# Shaping a minibinder against an HNH endonuclease 5 domain-containing protein

How does a small protein pair with a target strand, cover the hydrophobic helix surfaces beside it, and still accommodate the polar and charged groups nearby? That is the problem posed by this site on an HNH endonuclease 5 domain-containing protein from Gammaproteobacteria.

Here is the target: MKIVVRYQDGTVEDSEGNVLSFGLDRFVSDICLGEHCFMCGASPTNTSFNDEHVIPKWVLRKLDLYKEKITLPNKAQIPYERYVVPCCTSCNSFLGETVEAEIKCAFDNGHDSLNKYIYQNGTQKLFLWLALIFFKTHLKDSFLRKHLDMRKGEETIASDYDWSFMHHIHCLIRTLKTGVEFDERCFGSMIILPATVSSNYSQFDFCDTYASNTIMLRIGDVAIVSVLDDSCASAYFLAPILEKITGSCSPLQLREILAHVTLINDKLKYRPRFFTKFDRAAQSLSIHTELPETMDMEPFTKEEFGRVLYSKVSDYLGKVTCPNGEFNEENLKAGNYRFLIDEKNEFIANSMEKFT

And here is our starting minibinder, 81 residues long: GLLFFIFFFISEEGKIMVIVSVEDEDDDDPRNYATLTLFVSKSDSGDPGDFDVEVHIKKNSLGLDDDDIDQAADLVKEALR

Backbone model:
Amino acid sequence: MKIVVRYQDGTVEDSEGNVLSFGLDRFVSDICLGEHCFMCGASPTNTSFNDEHVIPKWVLRKLDLYKEKITLPNKAQIPYERYVVPCCTSCNSFLGETVEAEIKCAFDNGHDSLNKYIYQNGTQKLFLWLALIFFKTHLKDSFLRKHLDMRKGEETIASDYDWSFMHHIHCLIRTLKTGVEFDERCFGSMIILPATVSSNYSQFDFCDTYASNTIMLRIGDVAIVSVLDDSCASAYFLAPILEKITGSCSPLQLREILAHVTLINDKLKYRPRFFTKFDRAAQSLSIHTELPETMDMEPFTKEEFGRVLYSKVSDYLGKVTCPNGEFNEENLKAGNYRFLIDEKNEFIANSMEKFT
Amino acid sequence: GLLFFIFFFISEEGKIMVIVSVEDEDDDDPRNYATLTLFVSKSDSGDPGDFDVEVHIKKNSLGLDDDDIDQAADLVKEALR
């Protein structure tokens, strides 16, 4: 029988001192703010640490991205190879050997191989892999200066974070190592899409929104759009639009799909609740979901969608031209422009956008 | 139980694979669920919103019967409509 210790803050450890579950306060103090290994909680004073890539090394190598730059929330640009978080050596090796190796193989032949992988293996590890990237992103970004101008102080982006939003996501990604059981409702939405490949633009895209728990990742001819905390609600509500997609999606179409799920998740009227149960008699942990009795959304205007869409595509202004001249900030924010579905409610198979 | 869509996979031809997890609201054990893979295509009838669904059962700890599986397929068809 394995004896576990439950602390007043809700943290649970096994008899060997391994953390099985972090209570919220310890998650914030040790993981989010405290430089401990985000997977196991080990202190850097007690064990050796490595750099853990936010975007996996195999992705950087596959798409020749090592020297390419990511634009950070504070507008700084750094090479992807320097976009890393601290991680203990043991957990860094574990992630590489057991998670990244399998996922890399799933992408070997792009969209087709990922289809076969999902059919054969299910969706759990792929979802957790996206959640891992999302968590690492915000762990890294939280330590960035909020303002590049030194005269505006030394405040970090972390000052804007409510880390309780990340606690469930962290509990989920830790199951890769702890094996804690979880309810299938603990997952979010995941939408896998064919992506158009062209020499006119990058085969890589990466977008996320902390406040909306959304992530999009494009690797070659496949893209994944995910909402991490909605128990599939966003995918459910978007399904009528998804069924209309009959071909590969352009970069702007992918960003529009991301905008749709971002707004849907922000507008959910009732939300699932996630929690960890400790069964003292069985000495076991499991992660559970309490769903609302009704799935529904608050109403929104086309201008509300337009502002979300603008936020997702604004970095393409000045890089893309449209023959009819309607791709501009005013039309986007007003909700008068869309990339995915035309006025006849049909998928736009031939993008009118031209990339420079 | 409430059906849950975890995943949509969309082909270049518009075929859709849906992974559906099904749980019993009265069963508190997270290991007791069913997982279905649904392959969805437009019906031969040509009618918009009319879908053919092929169901593959990947796990069935709940003991779902044919009526339960038909209900899952119908819910996916309704979501896509």

The binder's first strand makes backbone hydrogen bonds with target M190 and I192. Its other strands reach target Y119, and its helix lies against target Y236. We compare each variant with the best design so far. All the structures and binding effects come from computation rather than experiment.

## Trial 1: A to E at position 79

We begin in the binder's helix, where A79 rests against target Y236. With glutamate here, predicted binding is weaker. E79 keeps the contact and adds a hydrogen bond to Y236, which may not repay the cost of partly burying a charge. Alanine stays.

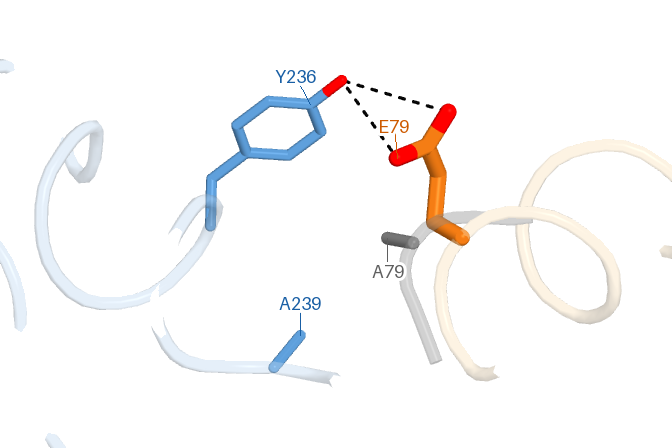
A to E at position 79, with the old side chain in gray, the new one in orange, and target Y236 and A239 in blue. The close-ups each come from a single predicted structure, whose polar contacts are dashed; only those that persist from model to model count as bonds in the text.

## Trial 2: H to I at position 56

Binder H56, in the fourth strand, touches target Y119 and hydrogen-bonds to it. Isoleucine leaves predicted binding about the same, so histidine stays. I56 touches the tyrosine without the hydrogen bond, suggesting that this bond is dispensable.

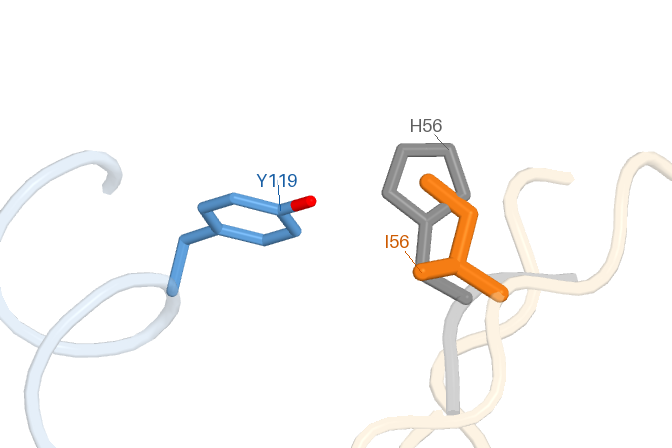
H to I at position 56, beside target Y119.

## Trial 3: E to M at position 12

In the loop after the first strand, binder E12 lies against target P194. The methionine variant is a poorer predicted binder and is set aside. M12 reaches target H111 as well as P194, but contacts shift along the first strand, perhaps offsetting the local gain.

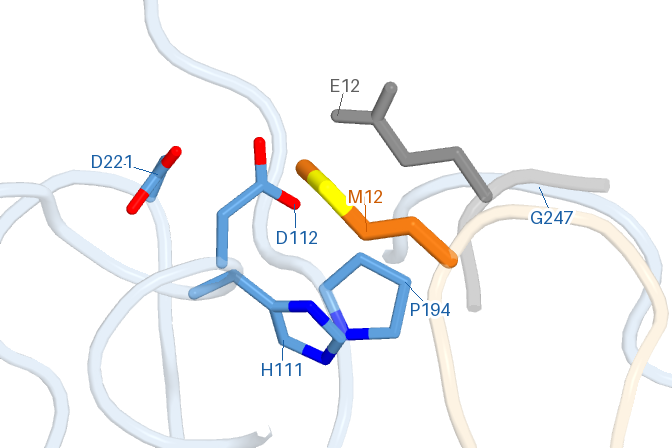
E to M at position 12, with target H111, P194 and nearby residues.

## Trial 4: A to F at position 79

Back at binder A79, phenylalanine replaces the methyl group facing target Y236. The modelled interface deteriorates, and we keep alanine. F79 still meets Y236, but binder F5 and F7 lose contacts, so the larger ring may disturb how the binder sits.

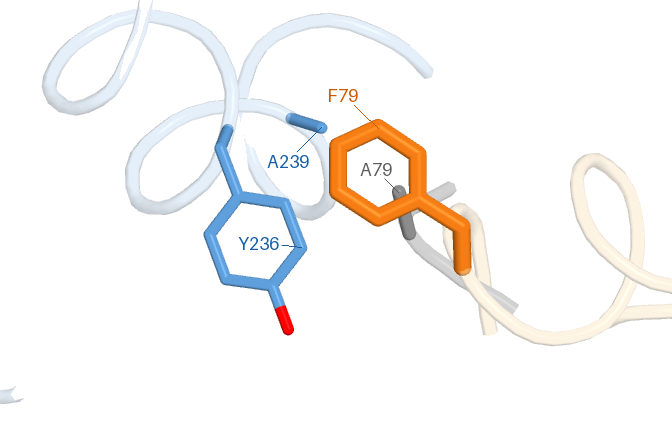
A to F at position 79, near target Y236 and A239.

## Trial 5: L to F at position 75

One helical turn away, binder L75 has no consistent contact with the target. The predicted effect of phenylalanine is positive. F75 reaches target Y236, while binder F5 trades that tyrosine for target R185 and L291. The ring probably spans a gap that leucine leaves open. We carry F75 forward.

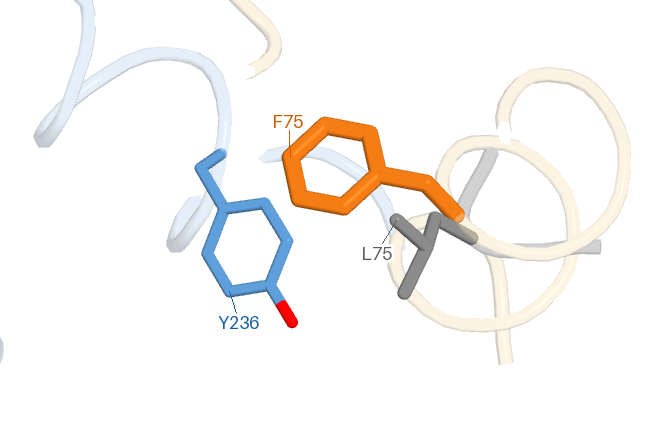
L to F at position 75, beside target Y236.

## Trial 6: F to L at position 8

Binder F8, in the first strand, pairs its backbone with target M190 and I192 and touches A235, A239 and L242. Leucine makes little difference to predicted binding and is not adopted. It loses only A235, so the full ring seems unnecessary.

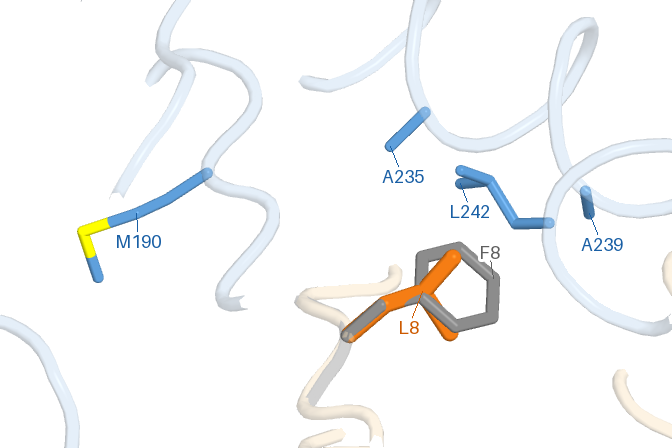
F to L at position 8, among target M190, A235, A239 and L242.

## Trial 7: F to W at position 9

Next door, binder F9 contacts target H111, N115 and I192. With tryptophan, the predicted effect is roughly neutral, and F9 stays. W9 keeps those partners and adds hydrogen bonds to H111, but first-strand contacts are both gained and lost, possibly cancelling any benefit.

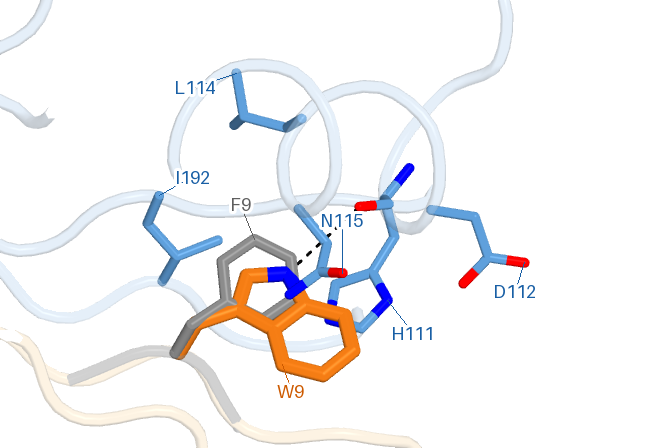
F to W at position 9, with target H111, N115, I192 and their neighbours.

## Trial 8: D to W at position 24

Binder D24, in the second strand, makes no lasting target contact. Tryptophan gives a far poorer predicted binder and is dropped. This variant cannot be placed reliably on the target, so we have no contacts to explain the result.

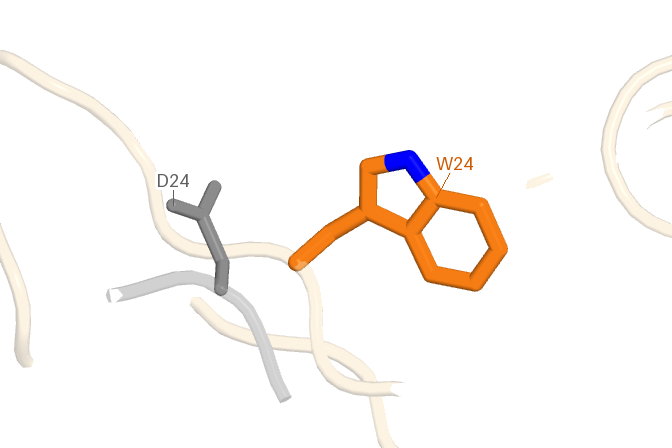
D to W at position 24, with no target residue close enough to draw.

## Trial 9: H to R at position 56

Now arginine replaces binder H56, which leans on target Y119 and hydrogen-bonds to it. Predicted binding is essentially unchanged, and histidine remains. R56 keeps a hydrogen bond without the packing, which may be an adequate substitute.

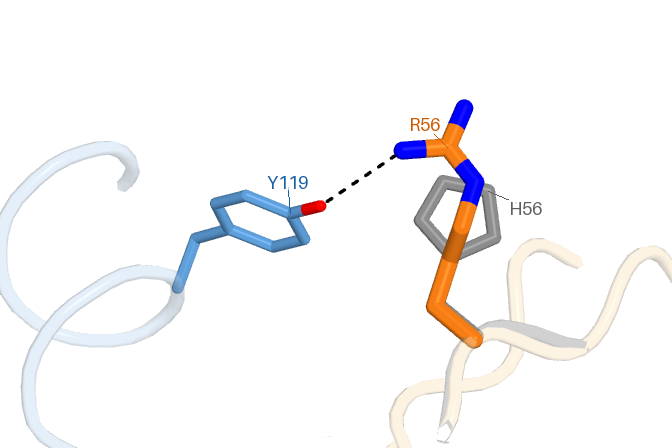
H to R at position 56, beside target Y119.

## Trial 10: F to N at position 8

This mutation puts a polar amide at binder F8, whose ring meets target A235, A239 and L242. The modelled interface fares about as well as before, and F8 stays. Yet N8 touches target T123 and M190 instead, and loses its backbone pairing. The contacts do not explain why so much change costs so little.

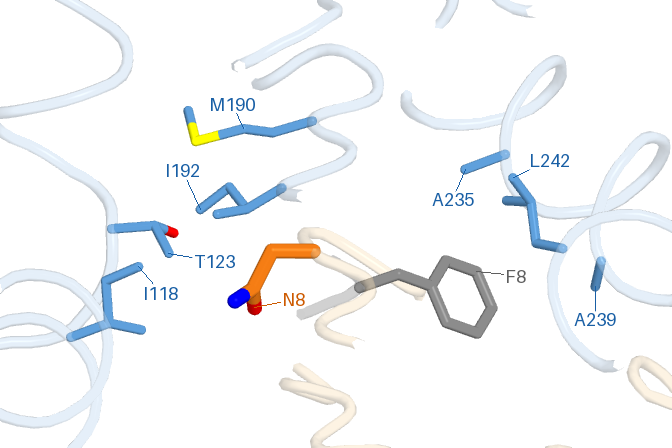
F to N at position 8, with target T123, M190, I192, A239 and surrounding residues.

## Trial 11: H to L at position 56

Leucine takes the place of binder H56, the hydrogen-bonding neighbour of target Y119. Predicted binding is much weaker, so histidine is retained. L56 touches Y119 without a hydrogen bond, just as the tolerated isoleucine does. Side-chain shape may matter, but the contacts cannot tell the two apart.

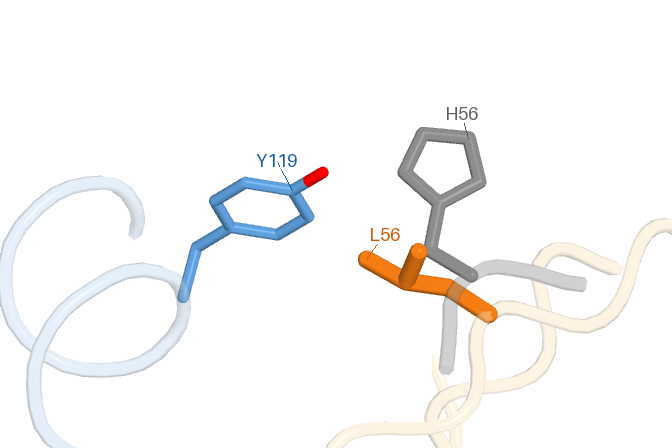
H to L at position 56, beside target Y119.

## Trial 12: F to S at position 9

Here binder F9, lying against target H111, N115 and I192, shrinks to serine. The modelled interface improves. S9 hydrogen-bonds to N115 and still touches I192. Binder M17 also reaches N115, and binder E12 gains a backbone hydrogen bond with target G247. A small polar group plausibly suits the asparagine better than either aromatic ring does. S9 joins F75 in the best design so far.

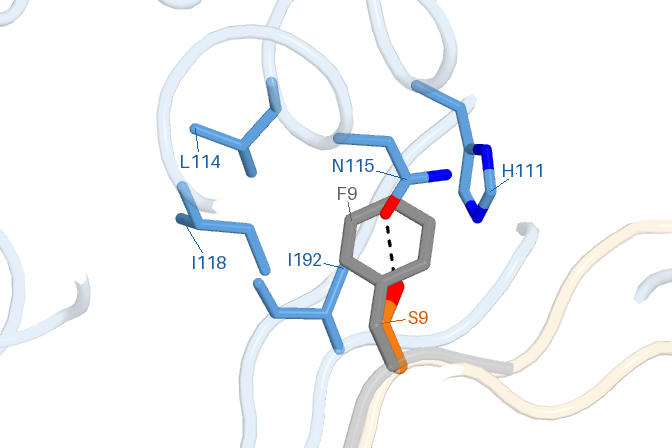
F to S at position 9, among target H111, L114, N115, I118 and I192.

## Trial 13: A to E at position 79

With S9 and F75 in place, binder A79 still touches target Y236. The predicted effect of glutamate is again negative. Its hydrogen bond to Y236 reappears, while contacts with target E181, D183 and E184 are lost. This spot seems to prefer a small side chain, and alanine stays.

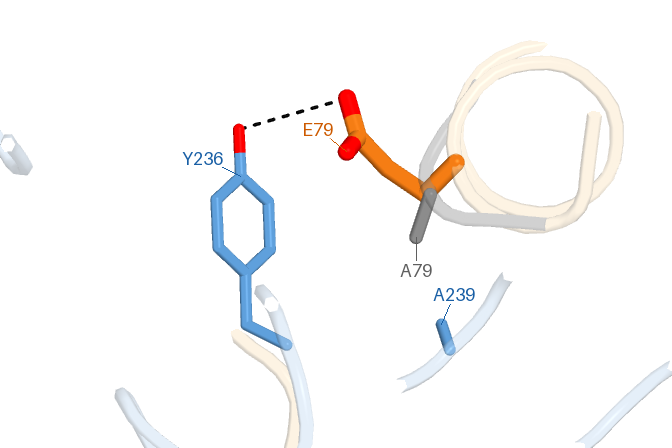
A to E at position 79, with target Y236 and A239.

## Trial 14: G to S at position 14

Binder G14, in the second strand, only grazes target I245 and T246. Serine makes predicted binding weaker and is not kept. It engages those residues no further, and the backbone bond from binder E12 to target G247 is among the contacts lost. Glycine may permit a backbone shape that serine strains.

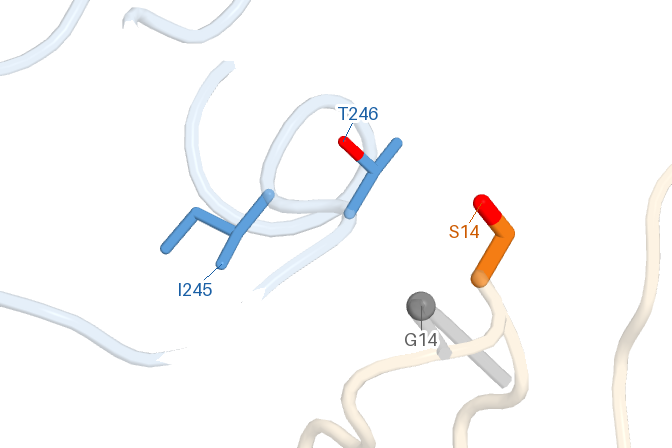
G to S at position 14, near target I245 and T246.

## Trial 15: F to T at position 7

In the first strand, binder F7 now sits against target T123 and M190. Predicted binding is stronger with threonine, which we carry forward. T7 keeps both partners and some contacts elsewhere disappear, so contacts alone do not account for the gain. Threonine's preference for strands may contribute.

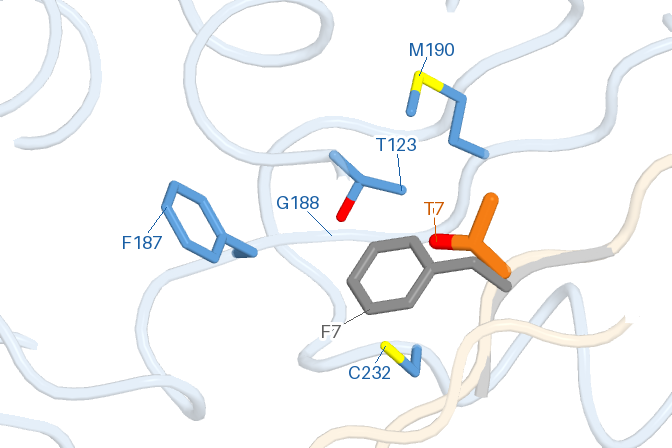
F to T at position 7, with target T123, M190 and nearby residues.

## Trial 16: K to Q at position 58

Binder K58, in the fourth strand, lies along target Y119 and hydrogen-bonds to its backbone. The glutamine variant is a comparable predicted binder, so lysine stays. Q58 keeps the packing but loses the bond, which apparently contributes little.

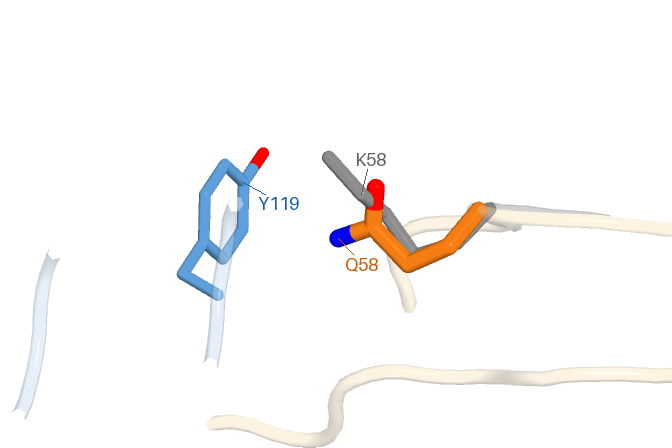
K to Q at position 58, beside target Y119.

## The combined mutations at positions 7, 9 and 75

The best design overall carries F to T at position 7, F to S at position 9 and L to F at position 75. It is a far better predicted binder than the start, and its interface is modelled with confidence.

Its sequence is: GLLFFITFSISEEGKIMVIVSVEDEDDDDPRNYATLTLFVSKSDSGDPGDFDVEVHIKKNSLGLDDDDIDQAADFVKEALR

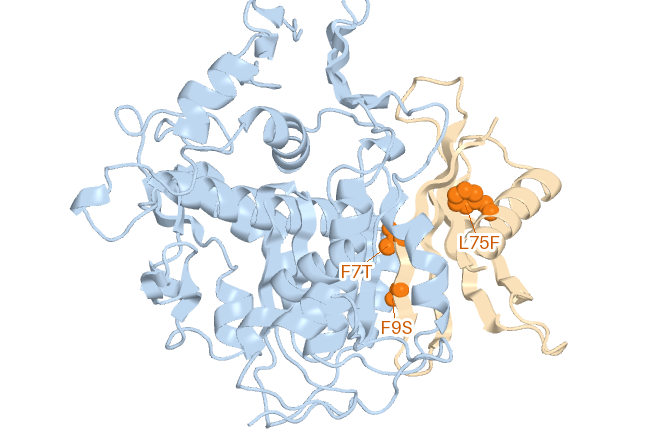
The whole final complex, with the target in pale blue, the binder in pale orange, and the side chains that differ from the start as orange spheres.

So what does this target want? The predictions favor a binder strand paired with target M190 and I192 through positions 8 and 10, with hydrophobic side chains there in the best design, although position 8 tolerates leucine and even asparagine. Alongside, they favor smaller hydroxyl-bearing residues over phenylalanine: threonine at 7, and serine at 9 facing target N115. Against target Y236, they favor an aromatic ring at binder position 75 and a small alanine at 79.

Around this core, binder M17, T37, F39, H56 and K58 gather on target Y119. Binder E23, D28 and K42 form salt bridges with target R185, K277 and E243, respectively, though no trial tests their value.

The predictions argue against glutamate or phenylalanine at binder position 79, methionine at 12, serine at 14, and especially tryptophan at 24 and leucine at 56. They also caution us that an added hydrogen bond or a larger side chain need not make a better modelled interface.